# Designing an antibody against a bacterial HEPN domain-containing protein

The target, a bacterial HEPN domain-containing protein: MNNFSKTVEEIILKDSHYKQAAYYFVLAALEYAQKKVEKYHHITGQELLEGIKEYALNEFGPTVYDVFKYWGINSSEDFGNIVFNMVDCGLMGKTEEDSLEDFKGGYDFKKVFVDEYKMKIEG

The starting antibody Fv, heavy and light chains: VH: QVQLQQSGPRLVRPSQTLSLTCAISGDSINSGNIYWSWIRQSPSRGLEWLGRTVTNGSPFNYYAVSVKSRITVNPDTSRNQFTLQLNSVTPEDTALYYCARSPIYGDSFGTLQYWGQGTLVTVSS VL: QSALTQPASVSGSPGQSITISCTGTSSDDIGFYFVSWYQQHPDKAPKVLLYDVSKRPSGVSSRFSGSKSGNTASLTISGLQAEDQADYHCSSYRFLNLGVFGGGTKLTVL

In silico complex, binder last:
Amino acid sequence: MNNFSKTVEEIILKDSHYKQAAYYFVLAALEYAQKKVEKYHHITGQELLEGIKEYALNEFGPTVYDVFKYWGINSSEDFGNIVFNMVDCGLMGKTEEDSLEDFKGGYDFKKVFVDEYKMKIEG
Amino acid sequence: QVQLQQSGPRLVRPSQTLSLTCAISGDSINSGNIYWSWIRQSPSRGLEWLGRTVTNGSPFNYYAVSVKSRITVNPDTSRNQFTLQLNSVTPEDTALYYCARSPIYGDSFGTLQYWGQGTLVTVSS
Amino acid sequence: QSALTQPASVSGSPGQSITISCTGTSSDDIGFYFVSWYQQHPDKAPKVLLYDVSKRPSGVSSRFSGSKSGNTASLTISGLQAEDQADYHCSSYRFLNLGVFGGGTKLTVL
């Protein structure tokens, strides 16, 4: 039974911070971000974080913040950890320019997924 | 234990609006962690996922492209139910309609674990 | 037609094993996860057999197993029994694209 979900289960045995669905979500968001910025091979961590924001809001709407917390994702650094867990097991590639630092200092989850969402609905 | 009970008409004329209701027991429409969905089944197209809603006070909906211009899913928190409205129906909308429930997160994401009993809707003159 | 391809029918004898395939249209498997299998007896709603490719809900027999390789998921039913005669549907849910279903497979137990 060699498949993506089995590999993710092996990742989770080594690092239990994030739920399986978080890994599926990040891969889906990567594809979305690549298509949006029209890059064929590689996008930056910042481009991925922006794609994640848009993708999550379009999928989950008002529940994004709670869904991410359930998945163990509390900050943009957590997305970096997920990405590099997948790189380490061969599910994703990276370049020499890629680093966890690209995921630090991203957007504030409560501001983006709660506060700004409410303003958009009300405004 | 969660149960979904469907109601609505079985015969609808072409060009009219098909309206179905799904009443929920054992859970809340306003839970915020659940997608509440409508699915239909016909011999020609099999099972089709038509749309889903989630609500935490304000509904948030997603619809299949094939019906997006005609479909509305409305949660009703006061009655703990949700409805399907499909406008401008044609005989091709004749199908067995189901409501269903799936979790938003966890490893069972996207899995329709609870289904209503089904409502056969015929669209004809 | 459906976005997922299943054989229209399969058959087997009591006690045998059978496998039903479900093949997506994409050449990569990034978009082919959250695979579920449903069993549907006549005049009844579908019932989930497997989720996330191979996981069984409580109450589903271990005779039902699932796997996925690339763009093809498989449902295997071992030790066929008469009550296994039903329609079987695969589905795959993709973010920002509701779930899609296979065309269904009618299993006949001879």

Numbering is sequential along each chain. All structures here are computational predictions, and all outcomes come from scoring their interfaces, not from measurement.

The site is mostly helical. Light Phe95 lies among target Tyr24, Phe25, Tyr55, Phe60 and Trp71, while light Tyr33 and Phe34 meet target Tyr24. Target Glu59 takes hydrogen bonds from both chains and a salt bridge from heavy Arg52. Heavy Phe60 covers the target's Gly61–Pro62 loop, and heavy Tyr105 rests against the following helix.

Each trial changes the baseline, the best design so far, which is initially the starting Fv.

## The aromatic contacts and CDR-L1

Trial 1 combines heavy F60M with light F95T and is predicted to bind far worse. The changes remove the rings covering the target's loop and aromatic cluster, and the variant cannot be placed reliably. Lost packing is a plausible cause, but neither change is isolated.

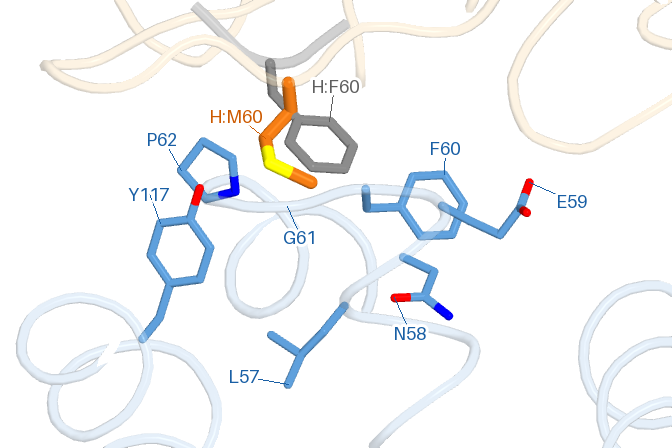
Heavy F60M, old side chain in gray and new in orange, with target residues including Asn58, Phe60 and Pro62 in blue. Dashes in these pictures mark polar contacts in a single prediction; only those that persist from model to model count as bonds in the text.

Trial 2, light F34P, scores below the baseline. The phenylalanine contacts target Ala21 and Tyr24, whereas proline keeps only Tyr24. The antibody shifts, and despite some new contacts, heavy Arg52 loses its hydrogen bond to the target Glu59 backbone. Proline's restricted backbone may suit this loop poorly.

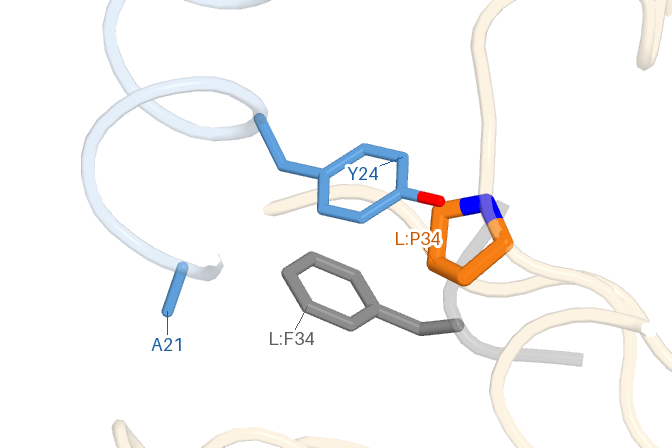
Light F34P with target Ala21 and Tyr24.

In trial 3, light I30V is predicted to be damaging. Valine keeps isoleucine's contact with target Leu27 and adds Phe4, but the pose moves, and heavy Phe60 leaves target Gly61. New hydrogen bonds also appear, so the contacts do not clearly explain the decline.

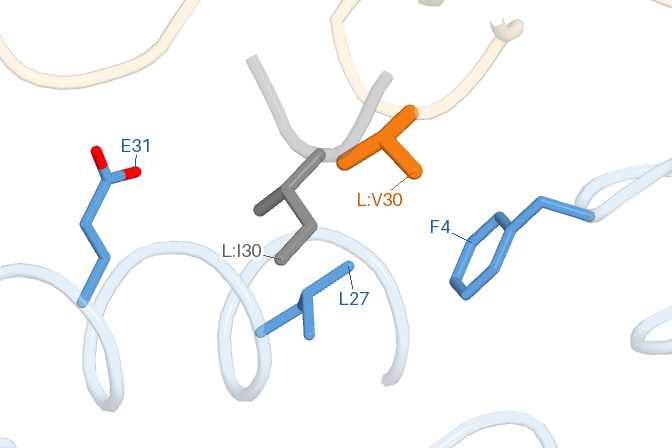
Light I30V with target Phe4, Leu27 and Glu31.

Trial 4 pairs light K55N with light F95L and scores far below the baseline. No trustworthy pose emerges. Light Lys55, in CDR-L2, has no lasting target contact, so suspicion falls on losing the light Phe95 ring, though the pair cannot establish that.

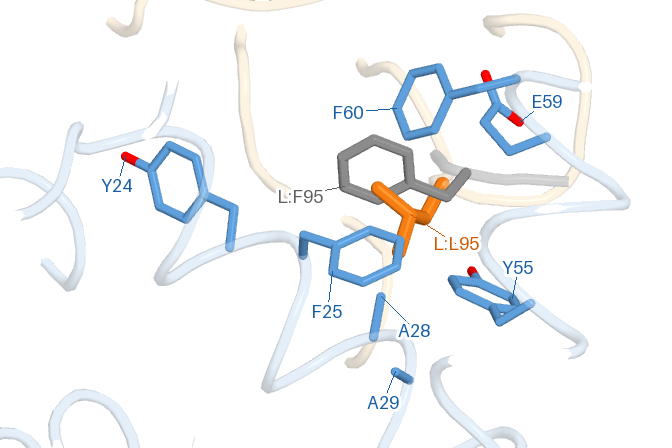
Light F95L, laid onto the earlier pose, with target residues including Tyr24, Phe25, Tyr55 and Phe60.

Light F34N, in trial 5, is predicted to destabilize the complex greatly. A small polar amide replaces the ring against target Ala21 and Tyr24, and the antibody's placement becomes uncertain. Since proline also does poorly, this position may prefer a large hydrophobic side chain.

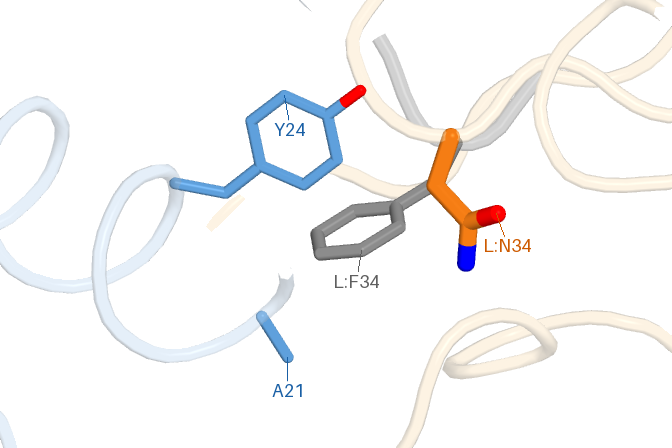
Light F34N, laid onto the earlier pose, with target Ala21 and Tyr24.

## The edges of the site

Trial 6 introduces heavy N56K and light L98K and is predicted to bind better. Neither original residue engages the target consistently. Heavy Lys56, in CDR-H2, now lies against target Pro62 and forms a salt bridge with Asp66, a good match for lysine's long hydrocarbon stem and positive tip. Light Lys98 finds no regular partner in this model. The new bridge is a likely explanation, but the changes are not tested separately. Both enter the baseline.

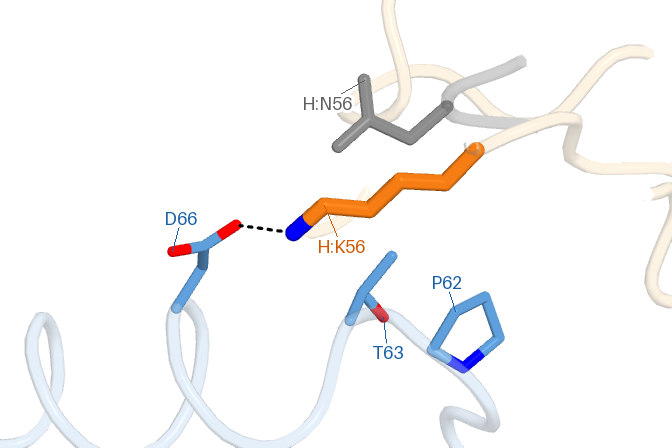
Heavy N56K with target Pro62, Thr63 and Asp66.

In trial 7, light S27D and D29Y are predicted to be tolerated, scoring about level with the baseline. Light position 27 stays uninvolved. Light Asp29 only grazes the target's N-terminus, whereas tyrosine settles against target Phe4. That added contact brings no net advantage to the pair, and neither change is kept.

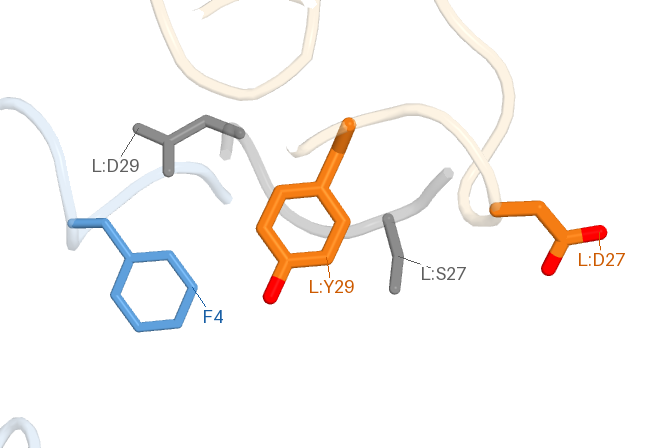
Light D29Y and S27D with target Phe4, the old binder laid onto the new pose.

## CDR-H3 and the light-chain aromatics

Trial 8, heavy Y105A with G106W, is inferior by the score. Heavy Tyr105 spans target Asp66, Val67 and Tyr70, and alanine gives up these contacts. The new tryptophan leans on target Tyr70, which glycine only brushes, but apparently cannot replace the tyrosine's broader coverage.

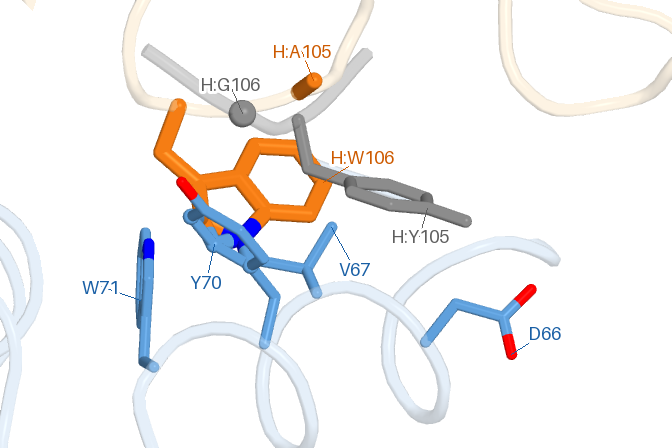
Heavy Y105A and G106W with target Asp66, Val67, Tyr70 and Trp71.

Trial 9 makes light Y33Q and is predicted to bind far worse. Glutamine retains the contact with target Tyr24 and adds hydrogen bonds to it and Ser5. Although other contacts form too, light Phe95 loses target Tyr24, heavy Phe109 loses target Phe60, and light Tyr93 loses its bond to target Glu59. The tyrosine ring may support the surrounding packing in a way extra hydrogen bonds cannot.

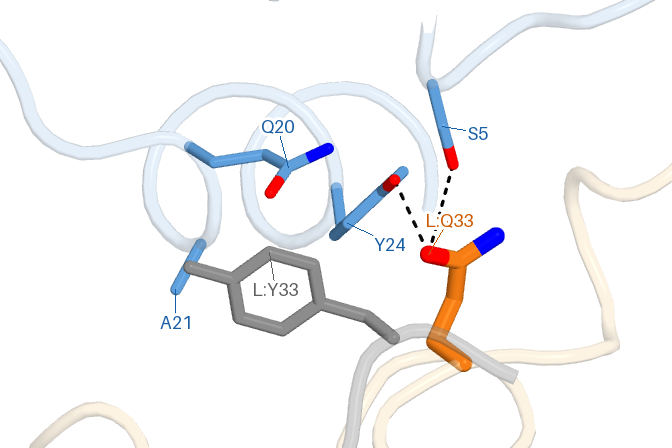
Light Y33Q with target Ser5, Gln20, Ala21 and Tyr24.

Light F95L alone, in trial 10, scores below the baseline. Leucine still reaches target Phe25 and Glu59 but no longer lies against Tyr24, Ala28, Tyr55, Phe60 or Trp71. Hydrophobicity alone seems insufficient: this pocket probably needs a broad, flat ring to span its aromatic walls.

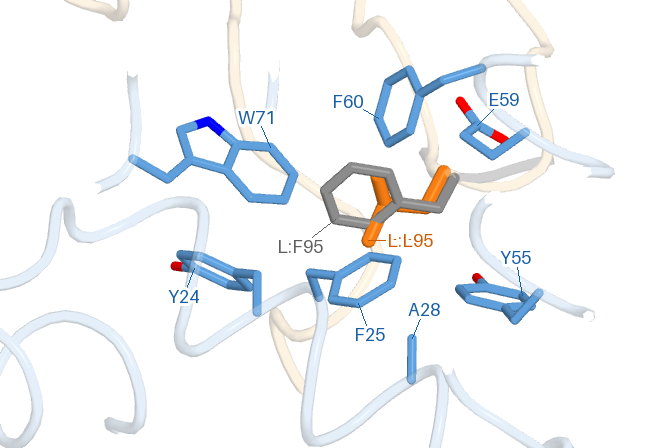
Light F95L with target residues including Tyr24, Phe25, Tyr55, Phe60 and Trp71.

In trial 11, heavy I104V is predicted to be advantageous. Isoleucine touches target Phe60 and Thr63, while valine, one carbon smaller, touches only Thr63. The smaller branched side chain may fit more comfortably, though the contacts alone do not explain the gain. Heavy Val104 joins the two lysines in the baseline.

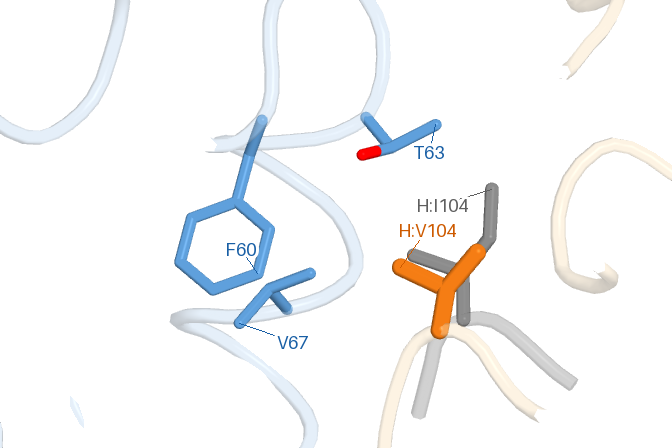
Heavy I104V with target Phe60, Thr63 and Val67.

## Around target Tyr24 and Tyr70

Trial 12 applies light F34P to this baseline and is predicted to bind worse. Here phenylalanine only skims target Tyr24, and proline makes firmer contact. Alongside gains elsewhere, however, light Tyr33 loses target Tyr24 and heavy Phe109 loses target Phe60. Light Phe34 may therefore matter partly by positioning other residues.

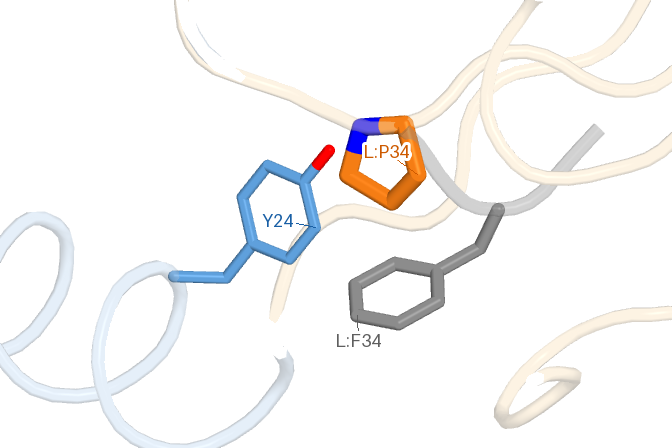
Light F34P with target Tyr24.

Together, light F34P and L96S are predicted to destabilize the complex in trial 13. Light Leu96 contacts target Tyr55, Asn58 and Glu59, and its backbone hydrogen-bonds to Glu59. Serine hardly reaches that glutamate, and the proline has no persistent contact. The antibody shifts and heavy Arg52 loses its salt bridge. Because F34P is damaging alone, the serine's share is uncertain.

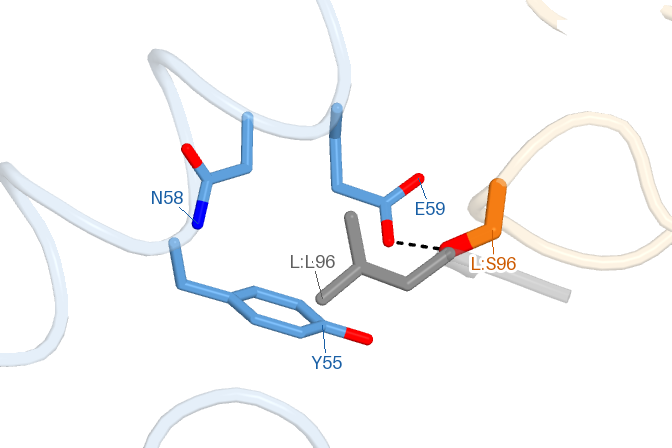
Light L96S with target Tyr55, Asn58 and Glu59.

Trial 14, heavy G106W alone, scores below the baseline. Despite its bulk, tryptophan has only the same glancing contact with target Tyr70 as glycine. Light Phe32 gains contacts while light Tyr33 loses target Tyr24. Glycine's flexibility may be more useful to CDR-H3 than added surface.

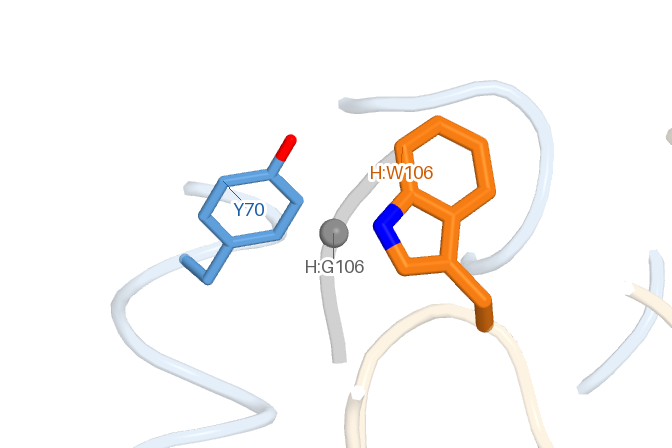
Heavy G106W with target Tyr70, the old binder laid onto the new pose.

In trial 15, light G31S with F34P is predicted to be damaging. Light position 31 engages the target with neither residue. Proline sits more firmly against target Tyr24, but heavy Phe109 loses target Phe60, and the light Phe95 backbone loses its hydrogen bond to target Tyr55. The serine evidently does not rescue the proline.

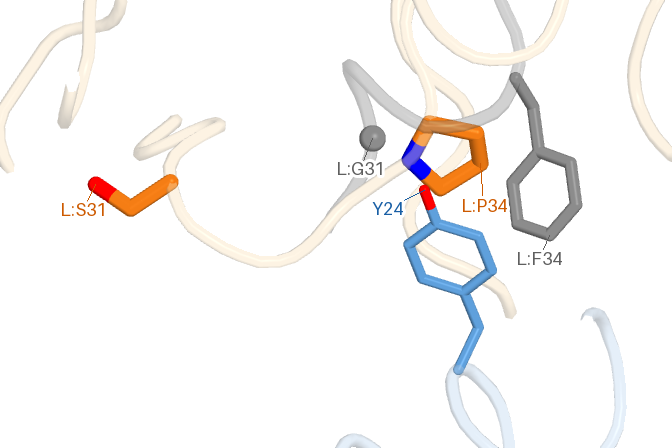
Light F34P and G31S with target Tyr24.

## Target Glu59 and the adjoining loop

Trial 16, light Y93L, scores about the same as the baseline. Leucine has no hydroxyl, so the hydrogen bond to target Glu59 disappears, and heavy Arg52's salt bridge and some aromatic packing go too. New contacts may compensate: light Leu96 reaches target Phe25 and Phe60, and the heavy Asp107 backbone bonds to target Tyr70. The change is not carried forward.

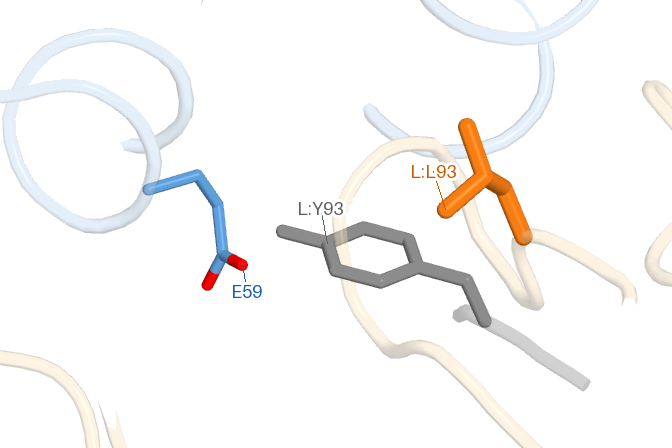
Light Y93L with target Glu59.

Heavy F60M alone, in trial 17, is predicted to bind worse. The ring covers target Glu59 through Pro62, whereas methionine meets only Asn58 and Gly61. A flexible chain probably covers this turn less well than a flat aromatic face.

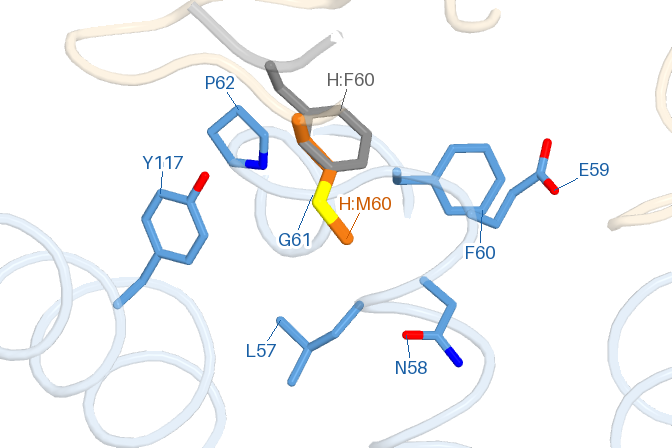
Heavy F60M with target Leu57 through Pro62 and Tyr117.

## The whole interface

The best design, from trial 11, carries heavy N56K, heavy I104V and light L98K: VH: QVQLQQSGPRLVRPSQTLSLTCAISGDSINSGNIYWSWIRQSPSRGLEWLGRTVTKGSPFNYYAVSVKSRITVNPDTSRNQFTLQLNSVTPEDTALYYCARSPVYGDSFGTLQYWGQGTLVTVSS VL: QSALTQPASVSGSPGQSITISCTGTSSDDIGFYFVSWYQQHPDKAPKVLLYDVSKRPSGVSSRFSGSKSGNTASLTISGLQAEDQADYHCSSYRFLNKGVFGGGTKLTVL

It scores far above the starting design, and its interface is predicted with moderate confidence. In this model, light Lys98 also forms a salt bridge with target Glu59.

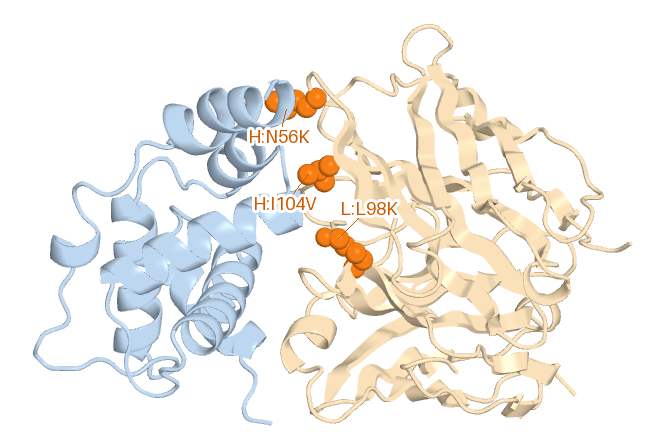
The whole final complex, target in pale blue and binder in pale orange, with side chains that differ from the start as orange spheres.

The predictions favor aromatic rings at light 95, within the target's aromatic pocket, at light 33 and 34, near target Tyr24, and at heavy 60, over the target's loop. Heavy Tyr105 and light Leu96 also look worth keeping, although each is changed only as part of a pair. Among branched side chains, the preference is for valine at heavy 104 but isoleucine at light 30.

They also favor positive charge facing target Asp66 and Glu59, supplied by heavy Lys56 and light Lys98, tested together, alongside heavy Arg52. The hydrogen bond from light Tyr93 appears dispensable. The changes to avoid, by these predictions, are proline or asparagine at light 34, tryptophan at heavy 106, and replacing the key rings with aliphatic or polar side chains, even when new hydrogen bonds result.